Refining a minibinder against a bacterial dTTP/UTP pyrophosphatase

The target is a bacterial dTTP/UTP pyrophosphatase, or possibly one domain of it, and the binder is a 63-residue miniprotein. All structures and binding effects described here come from computation, not from measurement.

Target sequence: MLKNLKDKEIILASQSPRRQELLKGLGIDFKIVVKKDIDENFDPEMPFEEVAEFLAKKKANNYSDIINNGTVLITADTIVCTAEAILNKPTDKKEAEEMLFSLSGEKHKVITGVCIKSVAKQISFSSESVVYFADLTQEEIDYYIENYKPYDKAGAYGIQEWIGYVGITRLEGSYFNVMGLPIQQVYSKLKTF

Starting design: RVLSPEKLKLAEEIIEKILDKAGVSPDGVYVLDFEEIQELFDPEERVEVKKMFFKRFMERLAQ

Predicted starting complex, target first:
Amino acid sequence: MLKNLKDKEIILASQSPRRQELLKGLGIDFKIVVKKDIDENFDPEMPFEEVAEFLAKKKANNYSDIINNGTVLITADTIVCTAEAILNKPTDKKEAEEMLFSLSGEKHKVITGVCIKSVAKQISFSSESVVYFADLTQEEIDYYIENYKPYDKAGAYGIQEWIGYVGITRLEGSYFNVMGLPIQQVYSKLKTF
Amino acid sequence: RVLSPEKLKLAEEIIEKILDKAGVSPDGVYVLDFEEIQELFDPEERVEVKKMFFKRFMERLAQ
Repeated sequence: MLKNLKDKEIILASQSPRRQELLKGLGIDFKIVVKKDIDENFDPEMPFEEVAEFLAKKKANNYSDIINNGTVLITADTIVCTAEAILNKPTDKKEAEEMLFSLSGEKHKVITGVCIKSVAKQISFSSESVVYFADLTQEEIDYYIENYKPYDKAGAYGIQEWIGYVGITRLEGSYFNVMGLPIQQVYSKLKTF
Repeated sequence: RVLSPEKLKLAEEIIEKILDKAGVSPDGVYVLDFEEIQELFDPEERVEVKKMFFKRFMERLAQ
């Protein structure tokens, strides 16, 4: 499938194993190229729903030197937000615990921005999911943090892990978006790229 | 193992109900409502039931 990209080298600019697995699920060959020290600053007054797409585009701009006539670059950025704040990756157990308690018994948004770029064309979009947690006990939160060490994940959780099986009561949107890449939309955009 | 035969049959029925209600939008957006799973299964059972659910979910997406 994706015959329009047959002669293209697809590059995923992400170290996320989840994004890599999701893109691999489209049955296409791609390579991984990740640059370090990319500036992730954004206007603190930016509406939360715009942040992930903005950051995906900002990432893509750092790869101009490796984009040639045969290249299709894909970047992504995922945020987890409540009504009050964007929840970044927790730095320690205490912060992870605080994040999970703040999500407990509540709904929150997971927003992934994607940018697809070649020498001739650039598109971007965002995908939003609303995730609902059951009330989580201290014991459940401690168990999850100790056994899954979710320090590399925005909001201190991965939906594909134990907490997604026991603690999520409702999902509105794409499950894959919450994992880090809205793969159905990515496929749809790639089909016409 | 984790699910008795009665619970296994119940899980299969609930899974198909969730999938039938989820629908598919043009953008691949769903409403997955797991409330009955939360109500009718304990935490160990929920892990198994949701694994079964996602296997069926992926099968439906491939159709």

The starting design lays a short strand and its flanking loops along target residues Thr169 to Gly173, with backbone hydrogen bonds from binder Tyr30, Leu32 and Phe34. Gln38, in the binder's second helix, bonds to the backbone of target Val166. The binder's third helix covers target Tyr165, Tyr175 and Phe176. Each round mutates the parent sequence, the best design up to that point, and is compared with it.

Round 1. Phe34His gives much lower predicted affinity. Binder Phe34, in the loop after the strand, packs against target Thr169 and shares a backbone hydrogen bond with it. The histidine variant cannot be placed reliably on the target. Its backbone could still form that bond, so the smaller, more polar ring is the likely problem.

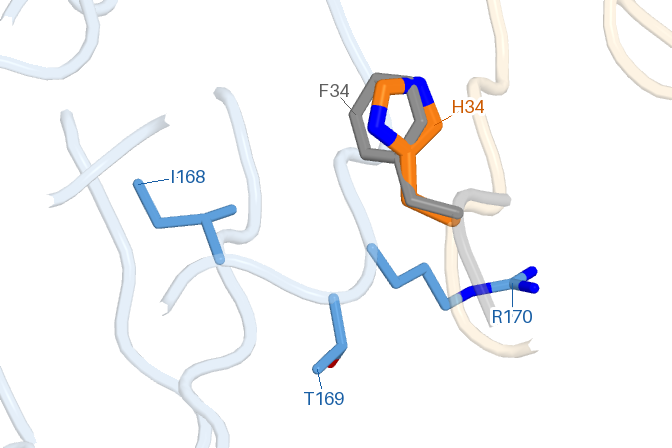
Phe34His near target Ile168, Thr169 and Arg170, with the old side chain in gray, the new one in orange and target residues in blue. The close-ups each come from a single predicted structure, whose polar contacts are dashed; the text goes by what most predictions agree on, which may be fewer bonds.

Round 2. With Leu32Phe, predicted affinity falls sharply. The leucine sits in the binder's strand, pairing its backbone with target Leu171 and resting against that residue. No dependable binding geometry emerges for phenylalanine. Both side chains are hydrophobic, which suggests that shape matters here and a rigid ring may crowd the paired strands.

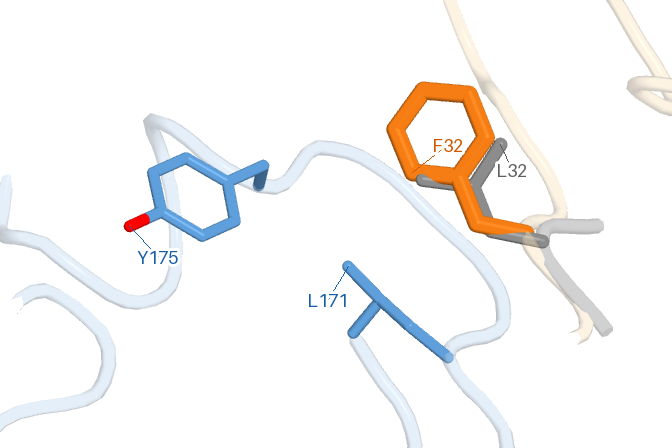
Leu32Phe beside target Leu171 and Tyr175.

Round 3. Phe54Asp lowers predicted affinity. Phe54 projects from the binder's third helix onto target Tyr175, whereas the aspartate variant's placement is uncertain. A short, charged side chain probably cannot replace a ring against this aromatic surface.

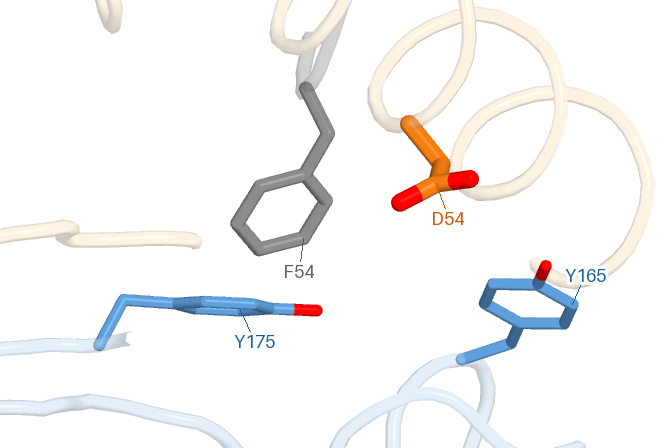
Phe54Asp with target Tyr165 and Tyr175.

Round 4. Predicted affinity is lower for Arg46Phe. This arginine in the binder's third helix only grazes target Tyr165 and Val166, yet its replacement leaves no trustworthy model of the complex. Such light contacts do not explain the loss, although the arginine's charge or flexibility may matter.

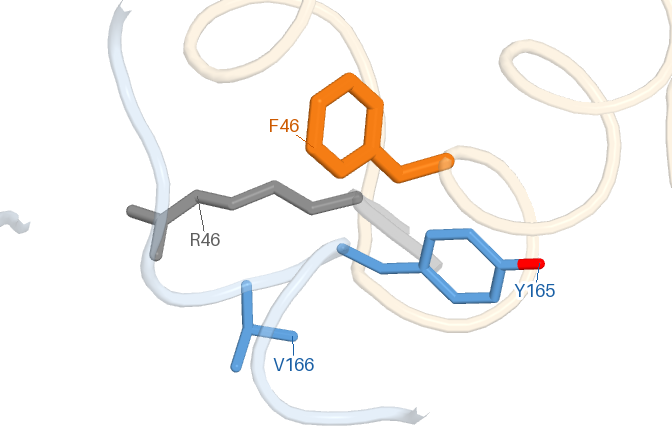
Arg46Phe next to target Tyr165 and Val166.

Round 5. Tyr30Met yields lower predicted affinity. Binder Tyr30, in the loop before the strand, makes a backbone hydrogen bond to target Gly173. Methionine has the same backbone atoms, but the variant finds no convincing position on the target. The ring may help hold the loop in shape.

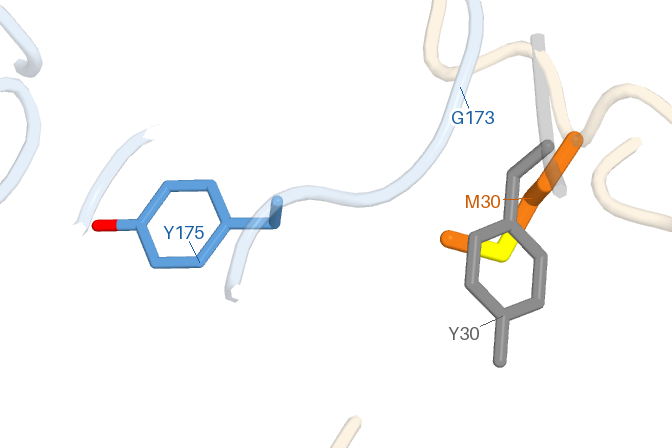
Tyr30Met near target Gly173 and Tyr175.

Round 6. Val29Tyr makes predicted affinity much higher. In the same binder loop, valine packs only against target Gly173, while tyrosine also reaches target Glu172. Glycine leaves the backbone exposed, plausibly offering a flat surface for a broad ring. Farther away, binder Pro43 gains contact with target Val166, hinting that the whole binder sits a little differently. This variant becomes the parent sequence.

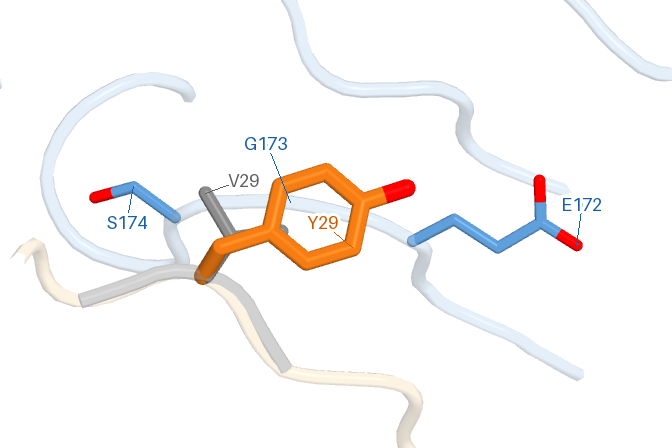
Val29Tyr alongside target Glu172, Gly173 and Ser174.

Round 7. Lys50Tyr leaves predicted affinity far lower. From the binder's third helix, lysine packs on target Tyr165 and hydrogen-bonds to the backbone of target Gly164, Tyr165 and Ile168. Tyrosine keeps the packing and the Ile168 bond but loses the others, despite binder Gln38 gaining its own bond to Ile168. A charged amino group seems better suited than a hydroxyl to this cluster of backbone oxygens.

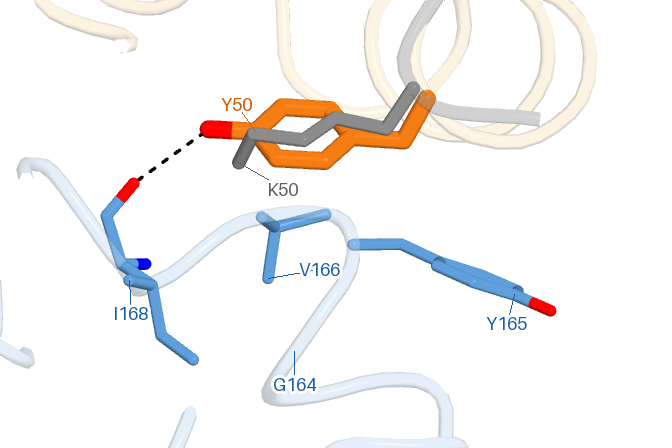
Lys50Tyr among target Gly164, Tyr165, Val166 and Ile168.

Round 8. Predicted affinity drops steeply with Phe54Arg. Where phenylalanine lies against target Tyr175, arginine merely brushes target Gln160, Tyr175 and Met179. Contact with Tyr175 also shifts from binder Met58 to binder Phe57. Since both charges fare badly at position 54, the site appears to want a nonpolar side chain.

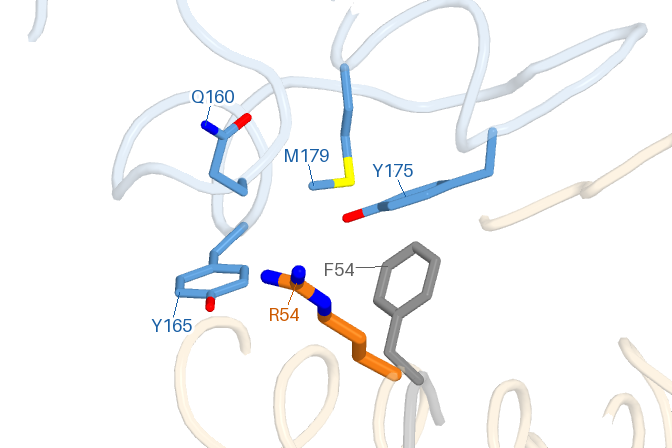
Phe54Arg with target Gln160, Tyr165, Tyr175 and Met179.

Round 9. Leu61Val leaves predicted affinity about the same. Leucine, near the end of the binder's third helix, packs on target Phe176. The shorter valine only skims target Phe176 and Gln184, and binder Pro43 loses its contact with target Val166. Close packing at this edge appears to add little. The parent sequence keeps leucine.

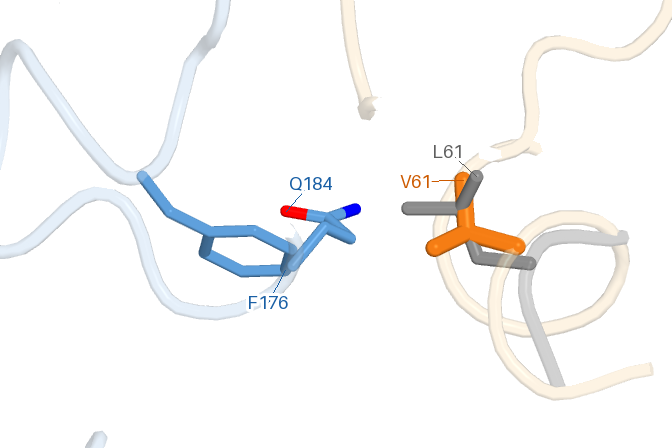
Leu61Val near target Phe176 and Gln184.

Round 10. Predicted affinity is higher with Phe53Trp. This phenylalanine in the binder's third helix has no consistent target contact, but the larger tryptophan reaches target Tyr175. Binder Leu32 also gains contact with Tyr175 as binder Met58 loses it, and binder Phe54 now packs on target Phe176 and Met179. The indole ring probably completes a tighter hydrophobic cluster. The parent sequence now carries Val29Tyr + Phe53Trp.

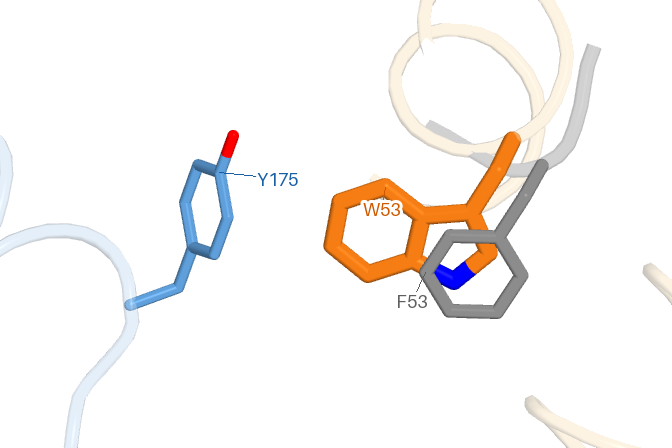
Phe53Trp beside target Tyr175.

Round 11. Asp33Ser results in lower predicted affinity. This aspartate in the binder's strand forms a salt bridge with target Arg170 in the starting design, but in the current parent it only lightly touches target Thr169 and Arg170. Serine gains a hydrogen bond to Arg170. That bond may be worth less than a negative charge nearby, since electrostatic attraction needs no close contact.

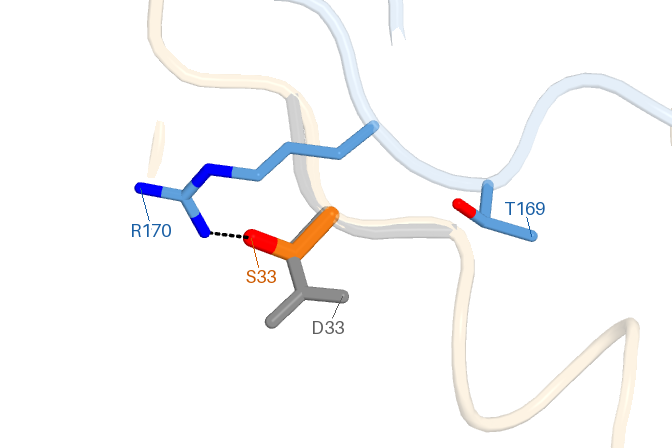
Asp33Ser with target Thr169 and Arg170.

Round 12. For Phe57Tyr, predicted affinity is much lower. Phe57, in the binder's third helix, packs against target Tyr175 and Phe176, and the tyrosine variant has no reliable bound arrangement. The only addition is a hydroxyl, which may lack room or a hydrogen-bonding partner among these rings.

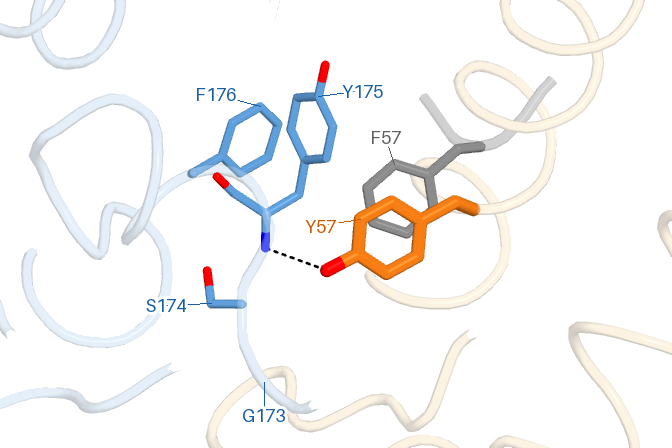
Phe57Tyr near target Gly173, Ser174, Tyr175 and Phe176.

Round 13. Gln38Phe brings a large decrease in predicted affinity. Glutamine bonds from the binder's second helix to the backbone of target Val166 and packs on target Thr169. Phenylalanine touches a wider patch, target Ala134 and Val166 through Thr169, but cannot make that bond. Binder Pro43 also loses its packing on Val166, binder Arg46 a bond it has by now formed to the Val166 backbone, and binder Leu32 its contact with target Tyr175. The added bulk seems to displace more useful interactions.

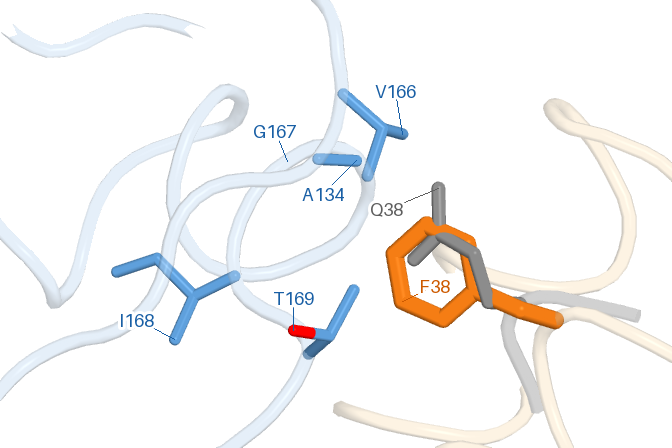
Gln38Phe against target Ala134, Val166, Gly167, Ile168 and Thr169.

Round 14. Glu35Asp sends predicted affinity far lower. The glutamate, at the start of the binder's second helix, makes only glancing contact with target Thr169. Aspartate keeps the charge on a shorter side chain, yet the modelled complex becomes unreliable. The contacts offer no explanation.

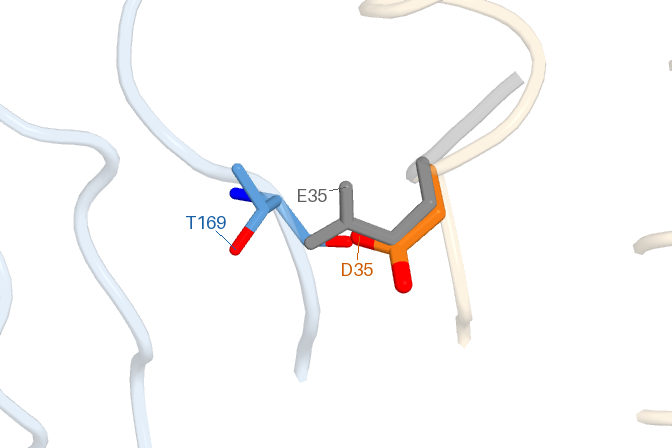
Glu35Asp beside target Thr169.

Round 15. With Pro43Thr, predicted affinity is again much lower. Proline, early in the binder's third helix, packs on target Val166, while the threonine variant cannot be positioned with any certainty. Because round 9 loses this contact at little cost, proline's rigid shaping of the helix start may matter more than its packing.

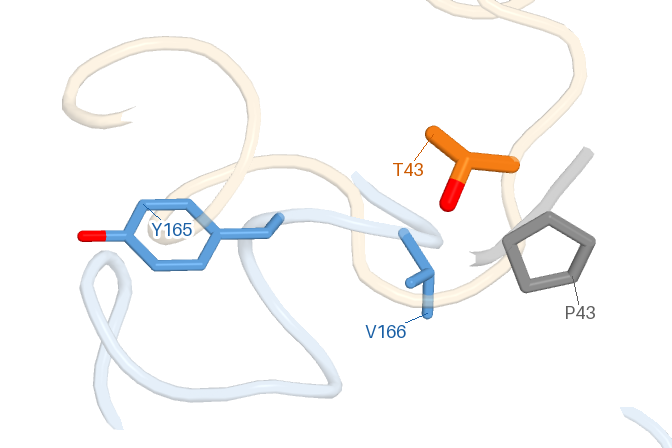
Pro43Thr near target Tyr165 and Val166, with the variant overlaid on the parent's pose.

Round 16. Asp27Ser makes no real difference to predicted affinity. In this binder loop, aspartate and serine alike have only marginal contact with target Gln184 and Gln185, so the charge seems dispensable. Binder Phe57 loses contact with target Tyr175 without evident cost. The mutation is not carried forward.

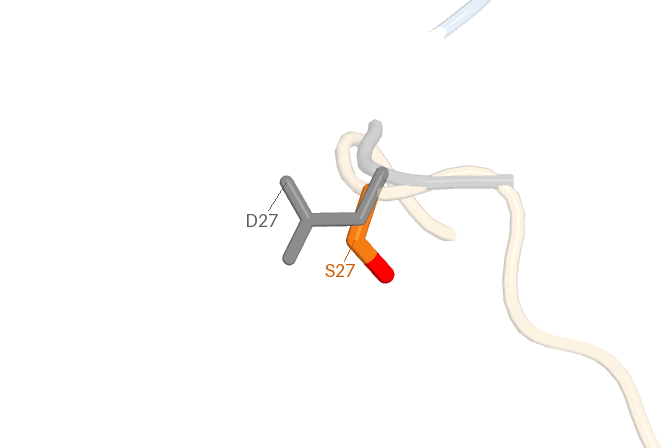
Close-up of Asp27Ser, with no target residue near enough to be drawn.

Round 17. Predicted affinity holds roughly steady with Glu35Asn. In place of glutamate's faint contact with target Thr169, binder Asn35 forms a backbone hydrogen bond with that residue. Asparagine is about the size of aspartate, so shortening alone cannot account for round 14; a negative charge held close to the backbone might. The parent sequence keeps glutamate.

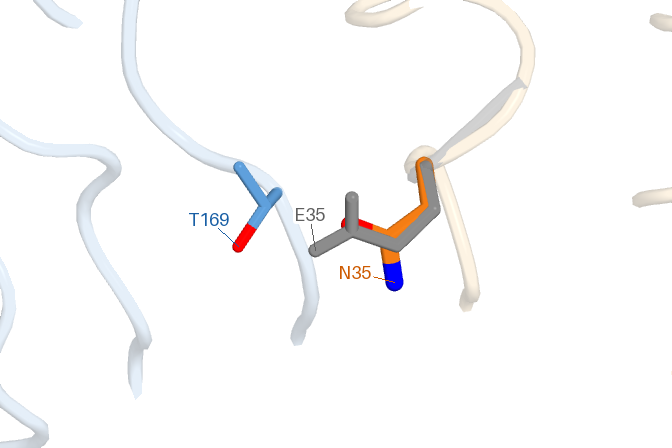
Glu35Asn next to target Thr169.

The best design overall is Val29Tyr + Phe53Trp, with a confidently modelled interface and much higher predicted affinity than the starting design.

Final design: RVLSPEKLKLAEEIIEKILDKAGVSPDGYYVLDFEEIQELFDPEERVEVKKMWFKRFMERLAQ

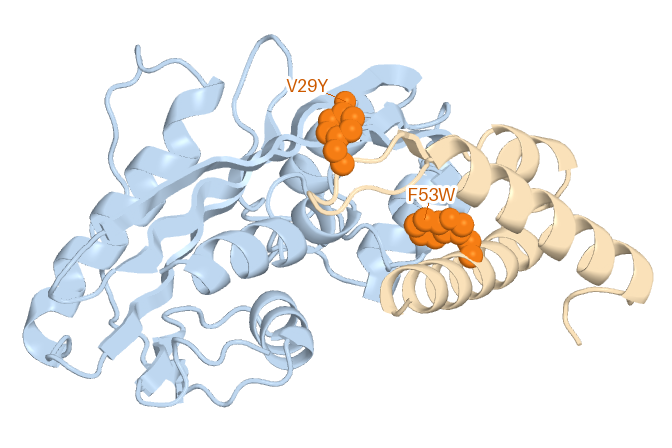
The whole final complex, with the target in pale blue, the binder in pale orange and the side chains that differ from the start as orange spheres.

Against this target, the predictions favor three features. The first is backbone pairing along target Thr169 to Ser174, supported by binder Tyr30, Leu32 and Phe34, with a tyrosine ring at position 29 covering target Glu172 and Gly173 and an acidic side chain at 33 near target Arg170. The second is a hydrophobic, aromatic cluster of binder Trp53, Phe54 and Phe57 over target Tyr175, Phe176 and Met179. The third is a set of hydrogen-bond donors, binder Gln38, Arg46 and Lys50, facing the target backbone from Tyr165 to Ile168, with binder Pro43 alongside.

The predictions disfavor replacing those donors or Leu32 with aromatic rings, and replacing the rings at 30 and 34 with methionine and histidine, respectively. They also argue against charge at 54, a hydroxyl at 57, threonine at 43 and aspartate at 35. Serine at 27, asparagine at 35 and valine at 61 are each tolerated but bring no predicted gain.